Designing a minibinder against a DinB-like domain-containing protein

The target was a DinB-like domain-containing protein from Anaerolineae.

Target sequence: MNSFAEQQLPLLDMTLALRHELMPTLTDEDLAFQIAGNPTLGGILKQFAETEQQYADSFVTAKHDWSLTLEPELATSVEALKARYAQTEQAFKDKLSSLSEEDVANRIIDREHMQIPVSTQFHIYREAFLIYSAKIVVYLRAMGKEVPEQLTMWIG

Starting binder sequence: SDDEDDRFAALLALYELLFELQELFYAALSAAERAGDPEGIREIYRAYFKFRRAILEEIREIRRSR

Backbone model:
């Protein structure tokens, strides 16, 4: 494990706990809820998994594949989402951890419109995680569901 | 109600705008660093925080209005 992953992955785990707290509170029926002009809650949660997998893969391939999609049933099944998140979380940690110190210092990730270091790619995803979490809180409130306490503390 | 639905949709649009701002910021920063343009870097940070603050203030305003 490189020193960047050693320092940063424990902090990422604290944010992953937000999604771990959220998912058991949802039912498949909840996933169909839609705000006009936006994806369903299930659609947002599927995009979240796709984004996490895209970032995870990019550490090894040095390319952010914006076109990556995952299985359609993620948009309609809480059980499938939870299983897939376990896989994408592990892939993210394993792939970042697999990099040598030289890779972390020198690898440039191609996002098509820009090229950035591994550390910047990780930082962008950490921000993206919180923005997805904030969007999910909007859906929960629109549905009249309780927002898990830790999500409220981080997001407001 | 239509007002409530509009409010939630506006919040989602503002959070989506934060994704777009983030991408624009890092793309501009990368180009300025490659060009060795420290004035450009400072201007990019200043613009980023100005726009980010405006978006977050609008989010806060919408969340408070009922």
């Amino acid at each position: 494990m490189n020193s960047f992953a050693e320092q940063q992955l424990p902090l990422l785990d604290m944010t992953l706990a937000l999604r771990h707290e959220l998912m058991p509170t949802l039912t498949d029926e909840d996933l169909a809820f839609q705000i006009a002009g936006n994806p369903t809650l299930g659609g947002i949660l599927k995009q979240f998994a796709e984004t996490e997998q895209q970032y995870a893969d990019s550490f090894v391939t040095a390319k952010h594949d914006w076109s990556l999609t995952l299985e359609p049933e993620l948009a309609t099944s809480v059980e499938a989402l939870k299983a897939r998140y376990a896989q994408t979380e592990q892939a993210f940690k394993d792939k970042l951890s697999s990099l040598s110190e030289e890779d972390v210092a020198n690898r440039i990730i191609d996002r098509e419109h820009m090229q950035i270091p591994v550390s910047t790619q990780f930082h962008i995803y950490r921000e993206a995680f919180l923005i997805y979490s904030a969007k999910i809180v909007v859906y929960l409130r629109a549905m009249g569901k309780e927002v898990p306490e830790q999500l409220t503390m981080w997001i407001g | 109600s239509d007002d409530e639905d509009d409010r939630f949709a506006a919040l989602l649009a503002l959070y989506e705008l934060l994704f777009e701002l983030q991408e624009l910021f890092y793309a501009a920063l990368s180009a300025a660093e490659r060009a060795g343009d420290p004035e450009g870097i400072r201007e990019i940070y200043r613009a980023y925080f100005k726009f980010r603050r405006a978006i977050l203030e609008e989010i806060r305003e919408i969340r408070r209005s009922r």

All structures and changes in binding described here were predicted by computation, not measured.

The first mutant combined F8Y, E23I and S30M in the binder's first helix, and it ranked higher than the starting sequence. Y8 lay against the target's I35, V138, R141 and A142, as F8 had. Position 23 gave up a salt bridge with target R111 and contact with M114 to meet I124, while position 30 traded a hydrogen bond to the target's Q115 backbone for packing against I116. Nonpolar contact may have suited this region better, although no single mutation could be credited. This mutant became the parent sequence.

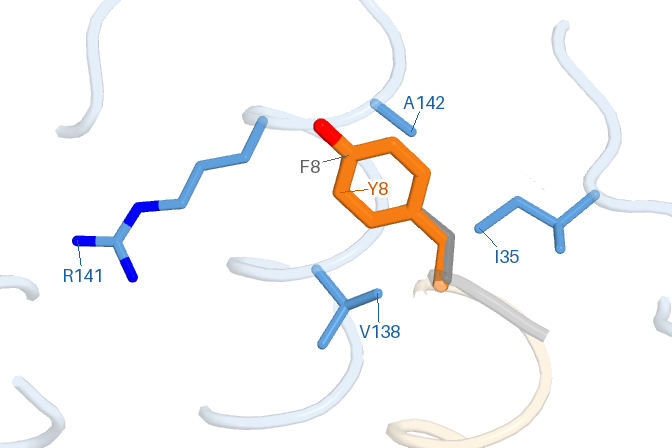
F8Y beside target I35, V138, R141 and A142, with the old side chain gray, the new one orange and target residues blue. Dashes in these pictures mark polar contacts in a single prediction; the description keeps to bonds found in a majority of the models.

With L11M, L18I and M30Q, computed binding went down. Positions 11 and 18 kept their respective target partners, V138 and I131. Q30 left the target's I116 and hydrogen-bonded to the backbone of Q115. The lost methionine packing was a plausible cause, but the other two mutations may also have fitted less well.

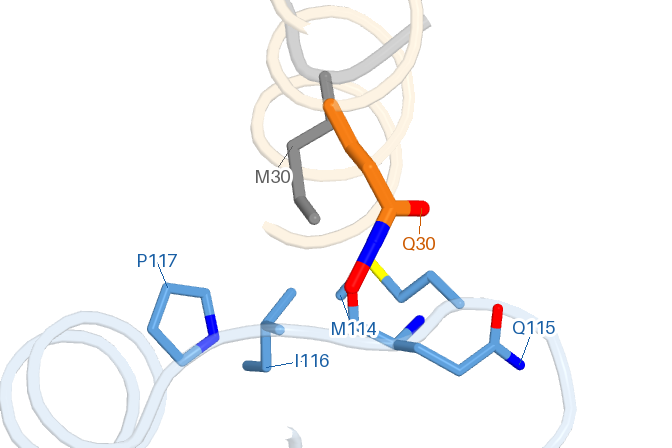
M30Q beside target M114, Q115, I116 and P117.

F19W alone was predicted to bind worse than the parent sequence. F19, midway along the first helix, rested on the target's I124, E127, A128 and I131. Tryptophan kept these contacts except for E127, which suggested that its larger ring sat somewhat differently in this setting.

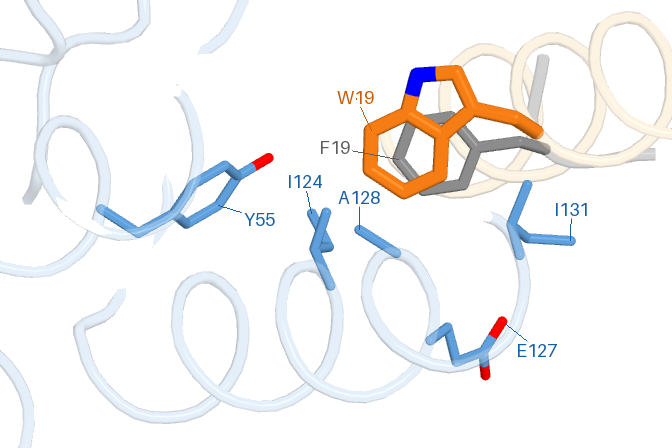
F19W with target Y55, I124, E127, A128 and I131.

F19L ranked lower. Leucine still reached the target's A128 and I131 but not I124 or E127, and the binder's I23 also lost touch with I124. A smaller nonpolar side chain apparently covered too little of the patch that the ring had spanned.

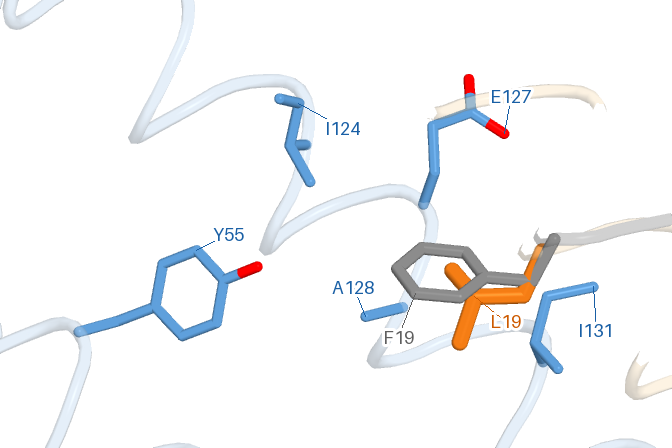
F19L with target Y55, I124, E127, A128 and I131.

The combination of Y8V, L12M and E16Q was far inferior by the score. It could not be placed reliably on the target, so only the old contacts offered clues. Y8 and L12 had shared the target's I35 and V138, and E16 had formed a salt bridge with K135. Shrinking the side chain at 8 or neutralizing the charge at 16 could each have been costly.

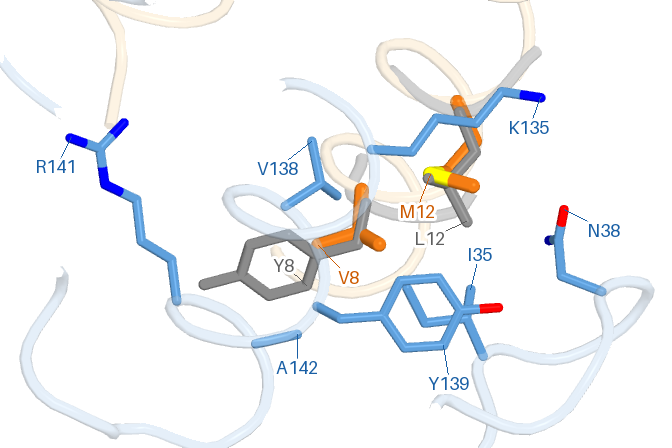
L12M and Y8V among target I35, N38, K135, V138, Y139, R141 and A142.

E16K on its own sent computed binding sharply down, and no dependable bound structure emerged. The mutation put a positive charge where glutamate had paired with the target's positive K135. Turning an attraction into a repulsion was the likeliest explanation, and here no second mutation could share the blame.

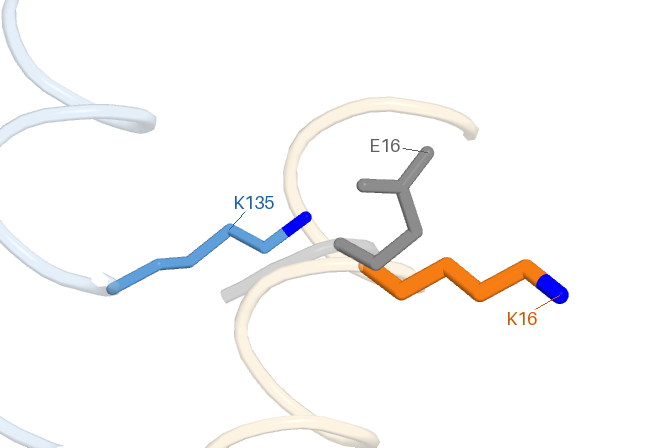
E16K next to target K135.

F19D was expected to hurt binding. Of phenylalanine's target partners, aspartate retained only I131. A short, charged side chain is generally a poor match for a mostly nonpolar patch, because it must shed water and gains little packing in return.

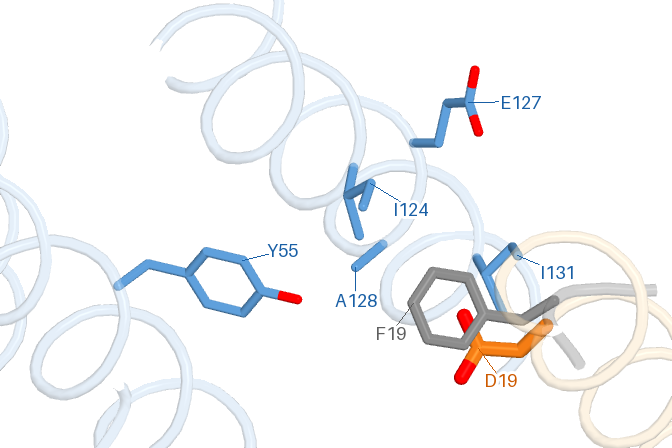
F19D with target Y55, I124, E127, A128 and I131.

The mutant carrying I23E and M30P ranked far lower. E23 recovered its original salt bridge with target R111 and its contact with M114, but both it and the binder's F19 were now out of contact with I124. P30 lost the target's I116 and only grazed Q115. Proline lacks the backbone NH that hydrogen-bonds within a helix, so local distortion may have added to the lost packing. The restored salt bridge did not make up the difference.

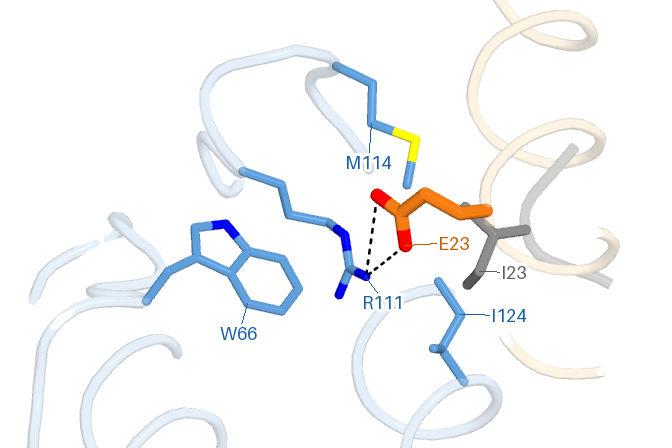
I23E with target W66, R111, M114 and I124.

L12E together with F19Y was predicted to bind much worse, and its position on the target was uncertain. L12 had nestled among the target's I35, N38, K135, V138 and Y139. Burying a carboxylate there was probably unfavorable even with a lysine nearby, though the added hydroxyl at 19 could also have contributed.

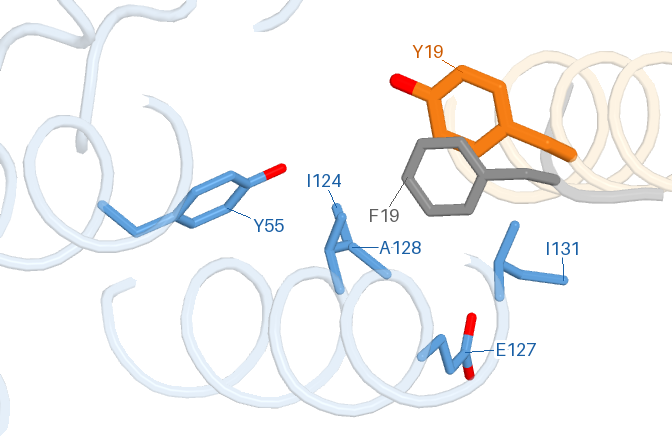
F19Y laid onto the parent sequence's pose, with target Y55, I124, E127, A128 and I131.

Computed binding went down with A9S and M30K. A9 had only brushed the target, whereas S9 hydrogen-bonded to its N38 and A36 backbone, and the binder's D5 gained contact with A36. K30 bonded to the target's Q115 backbone. In exchange, position 30 lost target I116 and the binder's L12 lost target I35. Exposed hydrogen bonds compete with water, which may be why they failed to offset the nonpolar losses.

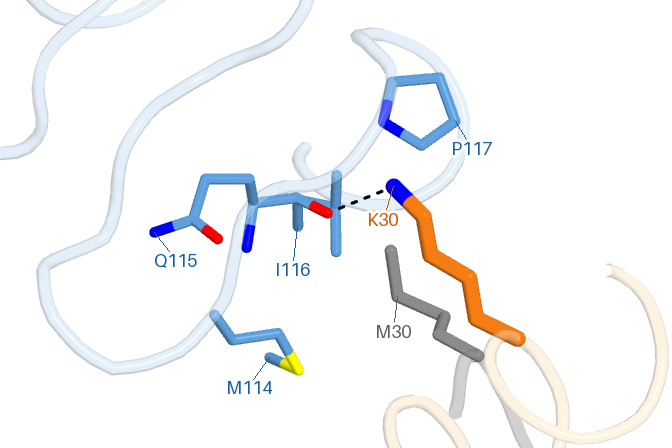
M30K beside target M114, Q115, I116 and P117.

L12K, L18A and F19M were together expected to hurt greatly. No trustworthy arrangement of the complex was found. The mutations put a charge into leucine's largely nonpolar site, shortened a side chain that had touched target I131, and removed the ring at 19. Any of these could have mattered, although both charged residues tried at 12 had now appeared in very low-ranking mutants.

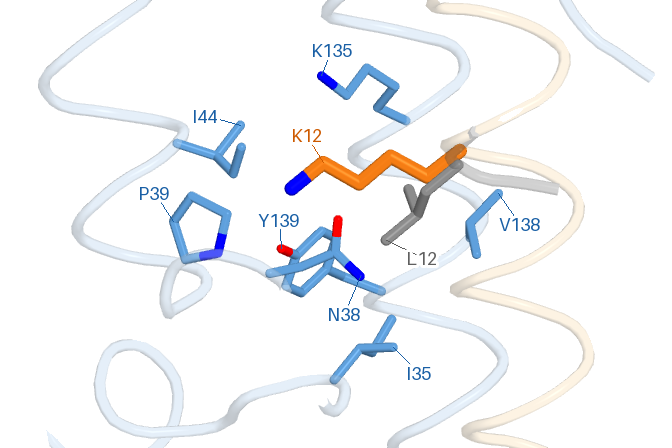
L12K laid onto the parent sequence's pose, with target I35, N38, P39, I44, K135, V138 and Y139.

Q22V paired with I44A was superior by the score. V22 lay against the target's E127 just as glutamine had, and position 44, in the binder's second helix, made no stable target contact before or after. Elsewhere, the binder's M30 gained target P117, and its R63 stopped packing against G156. These small shifts did not clearly explain the gain. Both mutations were carried into the new parent sequence.

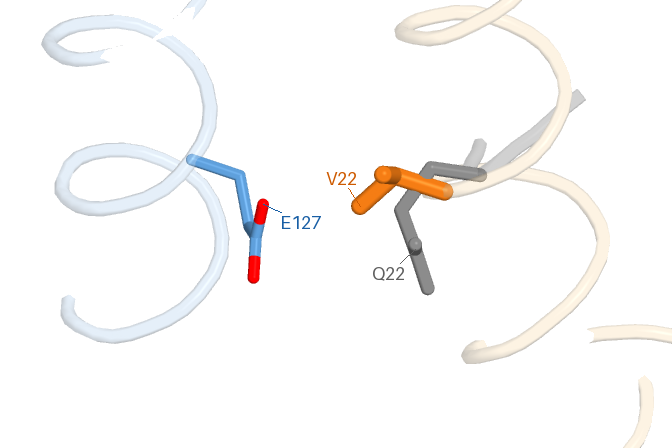
Q22V next to target E127.

A mutant with L11H, E16K and R63K ranked far lower than that parent sequence and had no reliable bound structure. L11 had touched target V138, while R63 had hydrogen-bonded to the backbone of target G156 and sat near the like-charged R141. E16K had already caused a large drop alone and was probably sufficient here, so little could be learned about its companions.

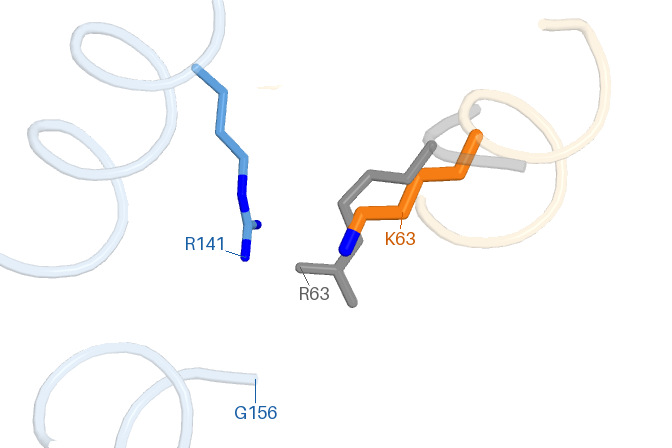
R63K laid onto the parent sequence's pose, with target R141 and G156.

D5W with A27Y was predicted to bind worse. Both original side chains had made only glancing contact, whereas W5 packed against the target's F33 and I35, and Y27 against M114. The contacts did not account for the decline, but adding bulky rings at the edges of the interface was evidently no guarantee of improvement.

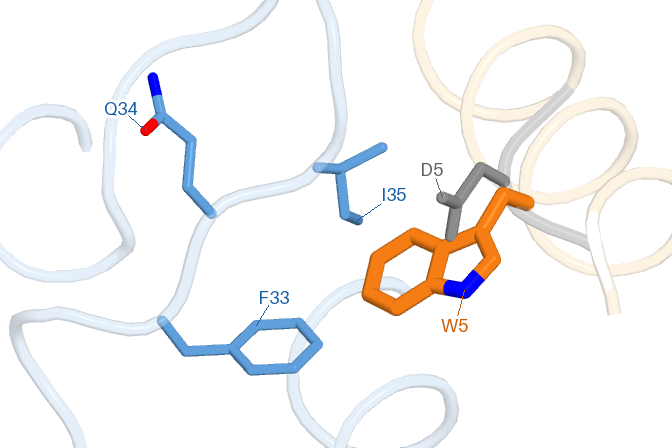
D5W beside target F33, Q34 and I35.

F19Y and Y26S together drove computed binding far down. Y19 gained a hydrogen bond to target Y55 but lost I124 and E127, and S26 kept target I124 but lost T120. The binder's I23 moved from I124 to M114, which A27 now also contacted, and its Y15 lost I131. Thinner coverage around the target's T120 and I124 was a reasonable explanation, though neither mutation was tested alone.

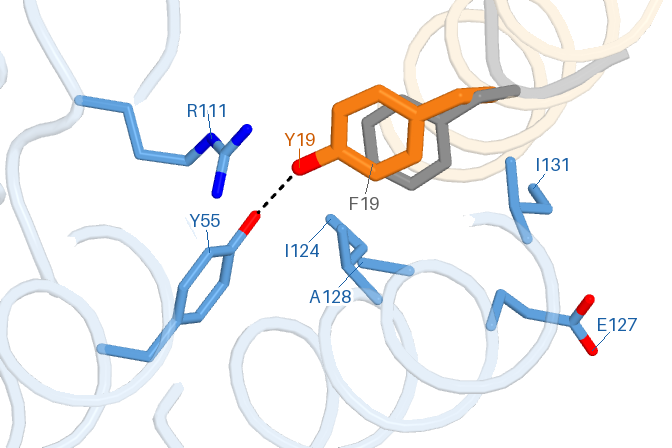
F19Y with target Y55, R111, I124, E127, A128 and I131.

L11M, L12M and I23L left computed binding about the same, and the parent sequence was retained. Each new side chain kept its predecessor's target partners. The binder's Y8 gained a hydrogen bond to the backbone of target R141 and its Y26 reached H123, while its Y15 lost I131 and its F19 lost E127. These positions seemed to tolerate similar nonpolar residues, making L11M and L12M less likely causes of the earlier declines.

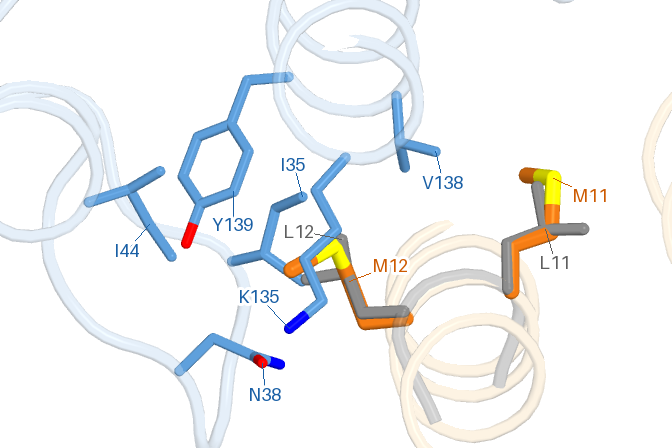
L12M and L11M among target I35, N38, I44, K135, V138 and Y139.

With E16D, F19W and A27K, computed binding went up. D16 preserved the salt bridge with target K135, W19 touched I124, E127, A128 and I131, and K27 lay against M114, which alanine had hardly reached. The binder's R34 gained a hydrogen bond to the target's Q115 backbone, although binder Y15, I23 and M30 lost I131, I124 and P117, respectively. F19W had ranked lower alone, when it missed E127, so either its fit depended on its surroundings or the other mutations outweighed its cost. All three entered the parent sequence.

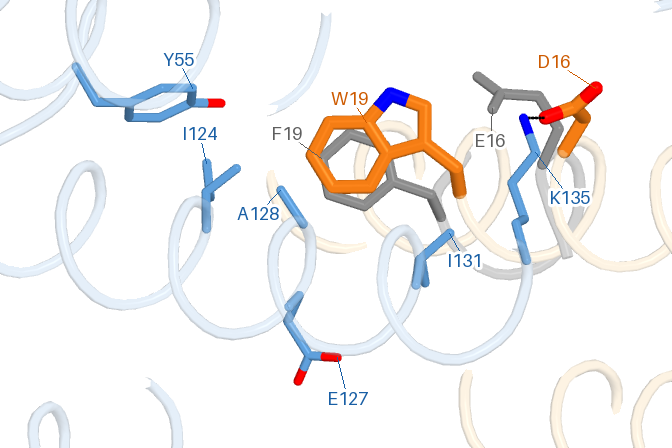
F19W and E16D with target Y55, I124, E127, A128, I131 and K135.

R66L, in the loop at the binder's C-terminus, ranked higher and was kept. Neither arginine nor leucine held a consistent contact with the target, so the contacts left this result unexplained.

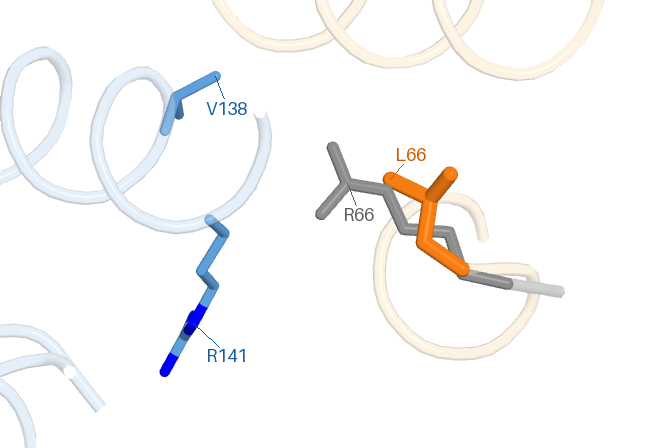
R66L shown with target V138 and R141.

That mutant was the best design overall, with a confidently modelled interface, and it was predicted to bind far better than the starting sequence. It carried F8Y, E16D, F19W, Q22V, E23I, A27K, S30M, I44A and R66L.

Final binder sequence: SDDEDDRYAALLALYDLLWELVILFYKALMAAERAGDPEGIREAYRAYFKFRRAILEEIREIRRSL

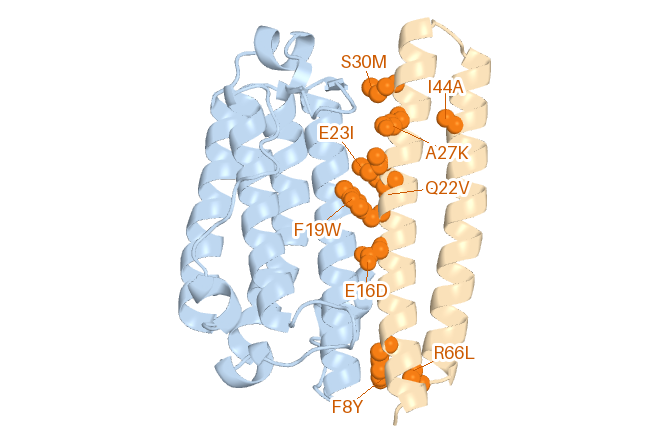
The whole final complex, with the target pale blue, the binder pale orange and side chains that differ from the start as orange spheres.

The predictions favored a binder presenting one long, mostly nonpolar helical face, with an acidic residue at position 16 opposite the target's K135. Either glutamate or aspartate made that salt bridge. Toward one end, the higher-ranking designs had an aromatic ring at 8 and leucine at 11 and 12, covering the target's surface around I35 and V138, with methionine tolerated in place of the leucines. In the middle, the binder's Y15 and L18 met target I131, and position 19 did best with phenylalanine or, alongside D16 and K27, tryptophan, spanning target I124 to I131.

Toward the other end, the favored designs kept Y26 against target T120 and I124 and placed M30 against I116. They also had nonpolar residues at 22 and 23 and K27 against target M114, although all these preferences came from combined mutations. The second helix touched the target mainly through R63.

The predictions argued most clearly against lysine at 16 and against leucine or aspartate at 19. Combined mutations also cautioned against a charge at 12, small replacements for the rings at 8 and 26, and proline or polar residues at 30. New hydrogen bonds that came at the expense of nonpolar packing were generally not rewarded, and neither was extra aromatic bulk at the edges of the interface.